# Fitting a nanobody to a PemK/MazF toxin

How can a binder cover a greasy surface while also satisfying the polar groups around it? This site on a PemK/MazF family toxin from Piscibacillus salipiscarius mixes nonpolar side chains and exposed backbone on its strands with charged residues in nearby loops. All structures and binding effects here are model predictions, not experimental findings.

Target sequence: MKSKSEFDVKRGMILLANLKGLLTSKYGTLKPVLVIQNDKGNKHSPCTIVVVSNGEKDKRGFFVWDFDLVFTIDKKRLQSFIGYILSDELWKIQDTLNQSLISVKQS

Starting nanobody: EVQLVESGGGLVQPGGSLRLSCAASGSGFRVVSSAWYRQAPGKGRELVAGINRDGGTDYADSVKGRFTISRDNAKNTLYLQMNSLRPEDTAVYYCAFVVRPLDTGDWTDYWGQGTLVTVSS

Numbering is sequential along each chain rather than following an antibody scheme. Each mutant is made from, and compared with, the best design so far.

## D106F + W107M + D109N

Q: What happens when CDR3 gives up two acids and its tryptophan?

A: The mutant ranks far worse and has no reliable pose. Beforehand, binder Trp107 rests on target Leu16, Pro32, Gly55 and Phe63, while binder Asp109 hydrogen-bonds to target Gln79 and Ser80. Disturbing either could be costly.

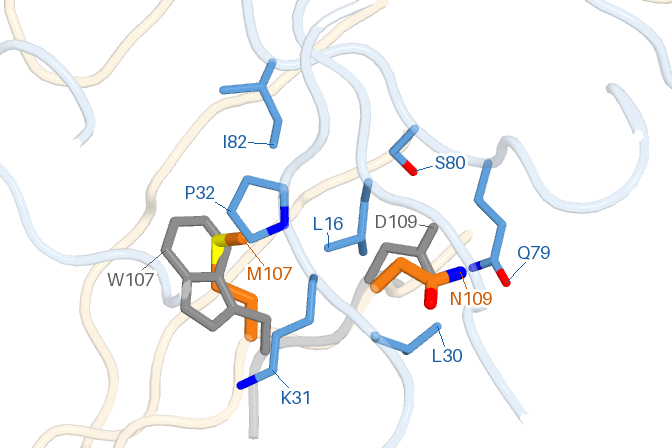
W107M and D109N overlaid on the earlier pose near target Leu16, Pro32 and Gln79, with old side chains gray, new ones orange and target residues blue. The close-ups each come from a single predicted structure, whose polar contacts are dashed; only those that persist from model to model count as bonds in the text.

## S33Y + G50V + D58R

Q: How do larger side chains fare in CDR1 and CDR2?

A: Computed binding drops sharply, leaving no dependable pose. Binder Ser33 originally hydrogen-bonds to the backbone of target Phe81, a ring that binder Gly50 grazes and Asp58 lies against. Added bulk may crowd this area.

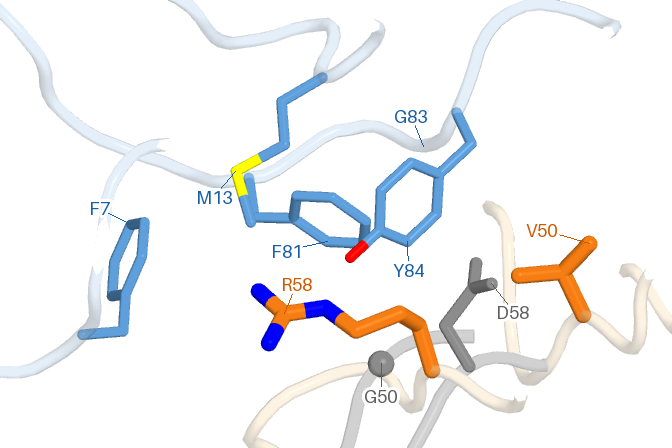
D58R and G50V near target Phe81 and Tyr84.

## S33R + D58Q + D106I

Q: What about an arginine in CDR1, with an acid removed from each other CDR?

A: The calculation strongly disfavors it, and the pose is uncertain. Arginine may be too long to reproduce binder Ser33's bond to the target backbone, though the other edits could contribute.

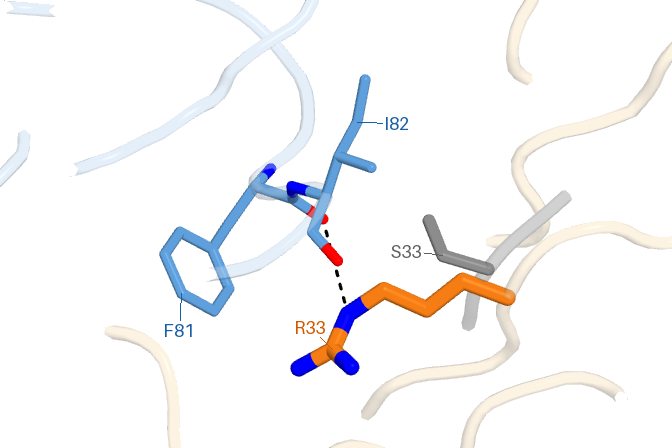
S33R beside target Phe81 and Ile82.

## S33L + G50F + T108R

Q: How does one enlarged residue in each CDR affect the design?

A: It ranks much worse, without a trustworthy pose. Leucine lacks binder Ser33's hydroxyl, while binder Gly50 and Thr108, which only brush the target, may have little room to grow.

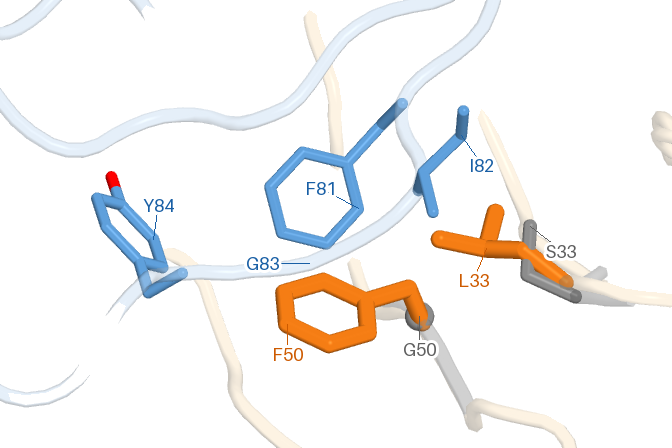
S33L and G50F overlaid on the earlier pose near target Phe81 and Ile82.

## W107F

Q: What does a smaller aromatic ring do in CDR3?

A: It is predicted to strengthen binding, and this becomes the best design so far. Binder Phe107 keeps tryptophan's contacts with target Leu16, Pro32, Gly55 and Phe63, and binder Val98 now reaches Leu16 too. The compact ring may let these nonpolar surfaces settle closer together.

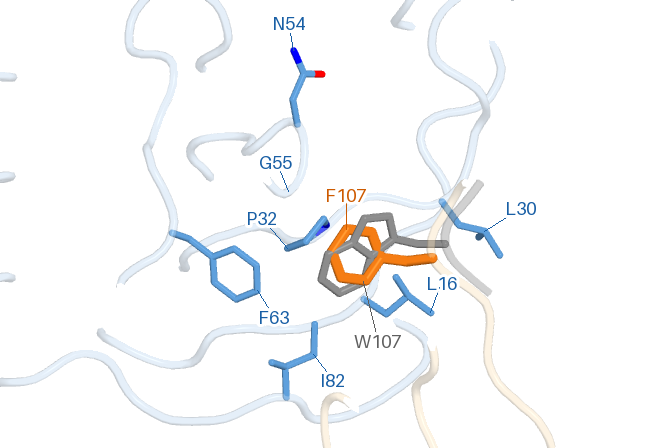
W107F among target Leu16, Pro32, Gly55 and Phe63.

## R53E + P101D + D109E

Q: How does the design respond to more acidic CDR2 and CDR3 loops?

A: Computed binding goes up, and all three edits carry forward. Binder Arg53 sits near the like charge of target Lys57, whereas Glu53 forms a salt bridge with it. Binder Glu109 retains the hydrogen bonds to target Gln79 and Ser80, and Asp101 makes no lasting contact. Binder Arg45 also gains bonds to target Ser3 and Ser5. The charge reversal is a plausible cause but is not tested alone.

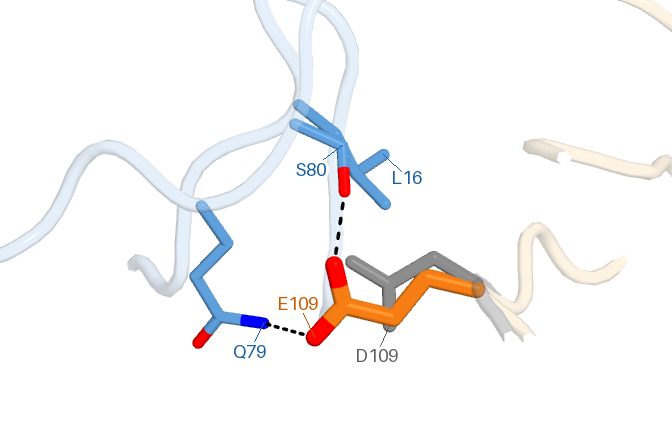
D109E near target Leu16, Gln79 and Ser80.

## V32G + N52S + V98I

Q: What follows from trimming CDR1 and CDR2 while enlarging a CDR3 valine?

A: The mutant ranks far worse, and no convincing pose emerges. Binder Val32 and Asn52 only skim the target, while Val98 nestles against target Leu16 and Ile82. These contacts do not reveal which edit is responsible.

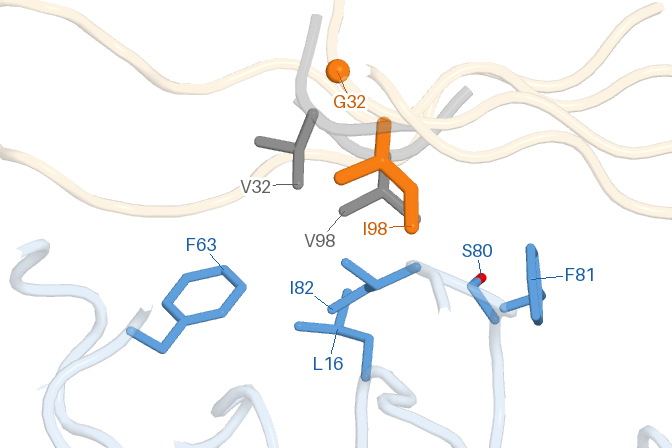
V98I and V32G near target Leu16, Phe63 and Ile82.

## V32I + V98L + R100L

Q: Do greasier CDR1 and CDR3 loops change the picture?

A: They are predicted to weaken binding greatly, with the pose unresolved. Leucine cannot supply binder Arg100's hydrogen bond to the backbone of target Gly55, and its shape may also fit poorly in place of binder Val98.

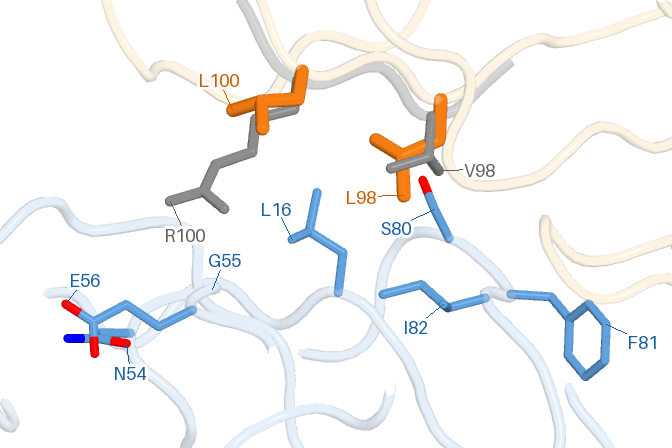
V98L and R100L near target Leu16, Gly55 and Ile82.

## N52D + G56S + D58F

Q: What if CDR2 relocates an acid and gains a serine and a ring?

A: The calculation favors this mutant, making it the best design so far. Binder Phe58 lies against target Phe81 and Tyr84, as aspartate does, but a ring probably suits those aromatic neighbors better than a charge. Binder Asp52 and Ser56 contribute little contact, though their effects cannot be separated out.

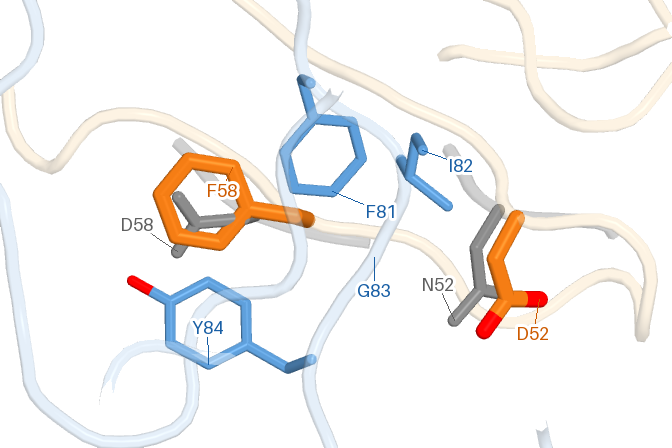
D58F and N52D near target Phe81, Gly83 and Tyr84.

## E53D + F58L + F107S

Q: How do three smaller side chains in CDR2 and CDR3 perform?

A: Computed binding falls steeply, and the placement becomes unreliable. The binder loses the rings facing target Tyr84 and Pro32, and the shorter Asp53 may struggle to reach target Lys57.

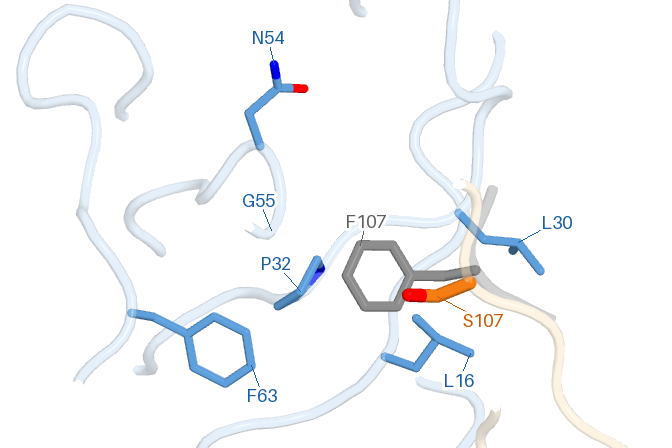
F107S overlaid on the earlier pose near target Leu16, Pro32 and Gly55.

## S33Y

Q: What does this CDR1 tyrosine do by itself?

A: It ranks far worse. Binder Tyr33 touches target Phe81 and Ile82 but gives up serine's backbone hydrogen bond, and binder Glu109 loses its bond to target Gln79. A small polar side chain appears important here, consistent with the arginine and leucine mutants.

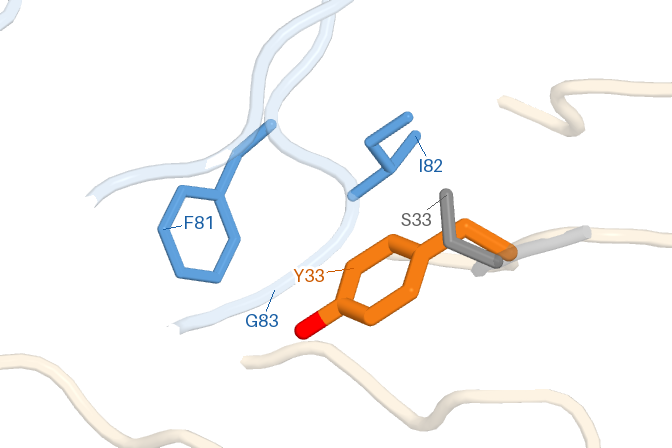
S33Y beside target Phe81, Ile82 and Gly83.

## F107N

Q: Can an amide stand in for the CDR3 phenylalanine?

A: The edit is heavily disfavored by the calculation and yields no credible pose. Asparagine is small and polar, so it probably covers target Leu16 and Pro32 poorly. Together with the methionine and serine mutants, this suggests that binder position 107 needs a ring.

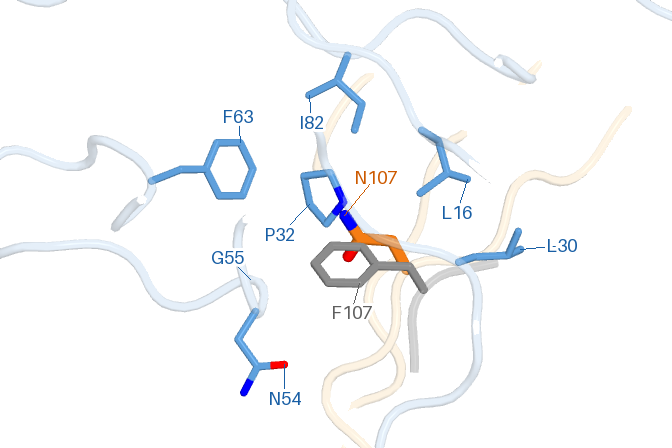
F107N overlaid on the earlier pose near target Leu16, Pro32 and Phe63.

## S34Q

Q: What comes of lengthening another serine in CDR1?

A: Computed binding is essentially unchanged, so the edit is not kept. Binder Ser34 has no steady target contact, and Gln34 merely grazes target Phe81, apparently too lightly to matter.

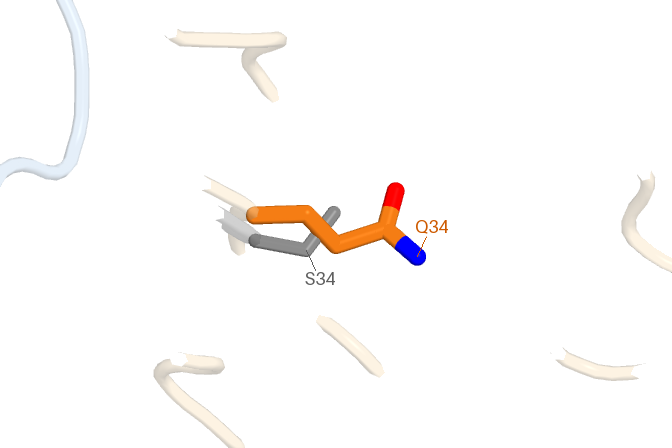
S34Q, with no target residue close enough to be drawn.

## F58W + R100Y + D106S

Q: How does a bigger CDR2 ring combine with two charges removed from CDR3?

A: The combination ranks worse. Binder Trp58 adds contact with target Met13, but Tyr100 abandons arginine's salt bridge to target Glu56 and its backbone bonds to Asn54 and Gly55. Binder Arg30 also approaches the like charge of target Lys57. The polar losses may outweigh the extra packing.

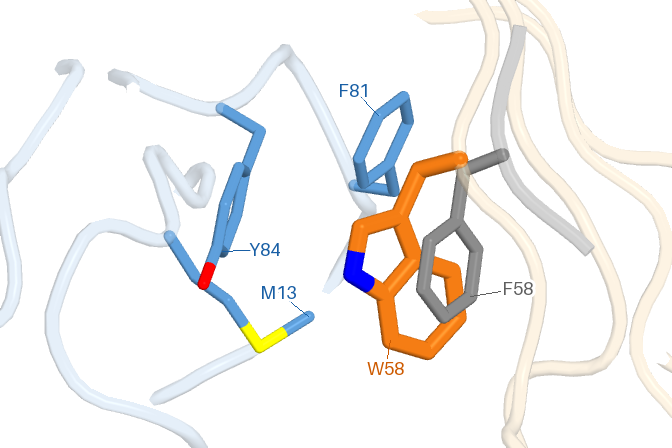
F58W near target Met13, Phe81 and Tyr84.

## V98L + R100K + G105Y

Q: What happens with leucine, lysine and tyrosine in CDR3?

A: Predicted binding weakens dramatically, and no pose is well supported. Binder Lys100 keeps the charge but has fewer hydrogen-bond donors than arginine. Leu98 could also disturb the binder's fit against target Leu16 and Ile82, and losing Gly105 could restrict the loop.

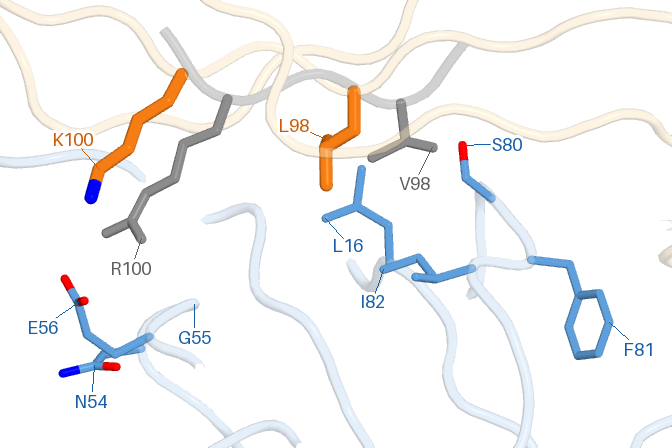
V98L and R100K near target Leu16, Glu56 and Ile82.

## F58H + V98I + R100K

Q: Where do three fairly conservative edits in CDR2 and CDR3 lead?

A: Computed binding goes down. Binder His58 still meets target Phe81 and Tyr84, and Ile98 adds contact with target Ser80. Binder Lys100, however, keeps only the bond to target Gly55, losing Asn54 and Glu56, which may explain part of the decline.

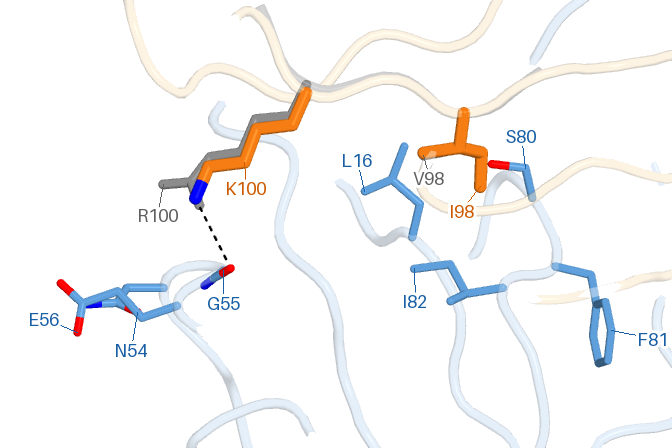
V98I and R100K near target Gly55, Glu56 and Ser80.

## D52T + V98I + D106Y

Q: What is the effect of replacing two peripheral acids and enlarging the CDR3 valine?

A: This mutant ranks worse. Binder Tyr106 gains contacts with target Lys26, Tyr27 and Gly28, while Thr52 remains marginal. As in the previous mutant, binder Ile98 reaches target Ser80 and binder Glu109 stops packing against target Gln79. Isoleucine may nudge the interface, but it is never tested alone.

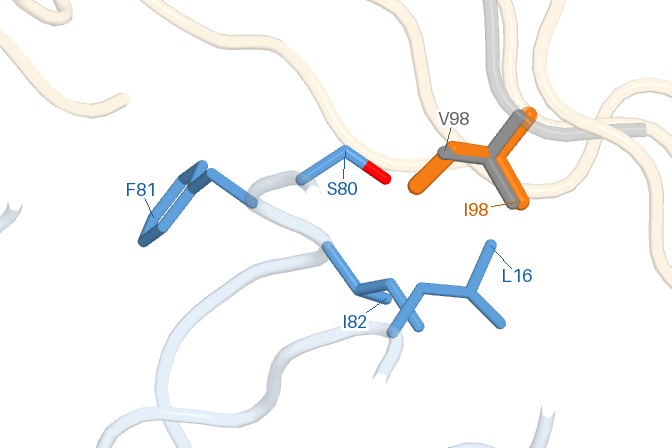
V98I near target Leu16, Ser80 and Ile82.

## The final design

The best design overall carries N52D + R53E + G56S + D58F + P101D + W107F + D109E. It ranks far better than the start, with a confidently predicted interface.

Final nanobody: EVQLVESGGGLVQPGGSLRLSCAASGSGFRVVSSAWYRQAPGKGRELVAGIDEDGSTFYADSVKGRFTISRDNAKNTLYLQMNSLRPEDTAVYYCAFVVRDLDTGDFTEYWGQGTLVTVSS

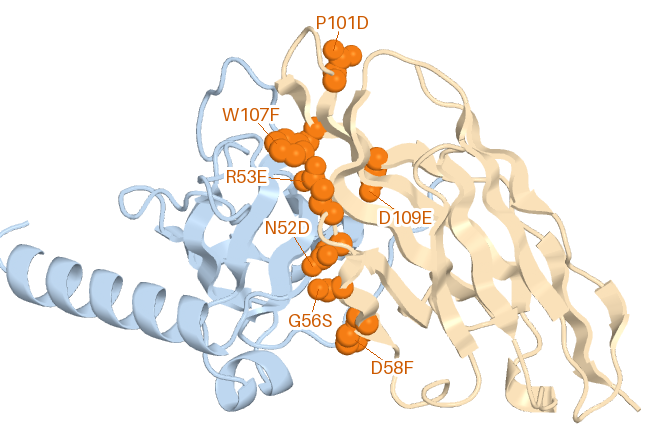
The final complex, with the target pale blue, the binder pale orange and the changed side chains as orange spheres.

## What this target wants

The predictions favor phenylalanine at binder position 107, over target Leu16 and Pro32, and a design with another at 58, against target Phe81 and Tyr84. Compact binder Val98 covers target Leu16 and Ile82. In the binder's framework, Tyr37 and Leu47 engage target Phe81, while Arg45 hydrogen-bonds to the target's N-terminal segment.

The favored polar pairings are binder Ser33 with the backbone of target Phe81, binder Glu53 with target Lys57, binder Arg100 with the target's Asn54 to Glu56 stretch, and binder Glu109 with target Gln79 and Ser80.

The calculations argue most directly against a bulky residue at binder position 33 or a small polar one at 107. Enlarging Gly50 or Val98, or replacing Arg100, also looks risky, although those edits appear only in combinations.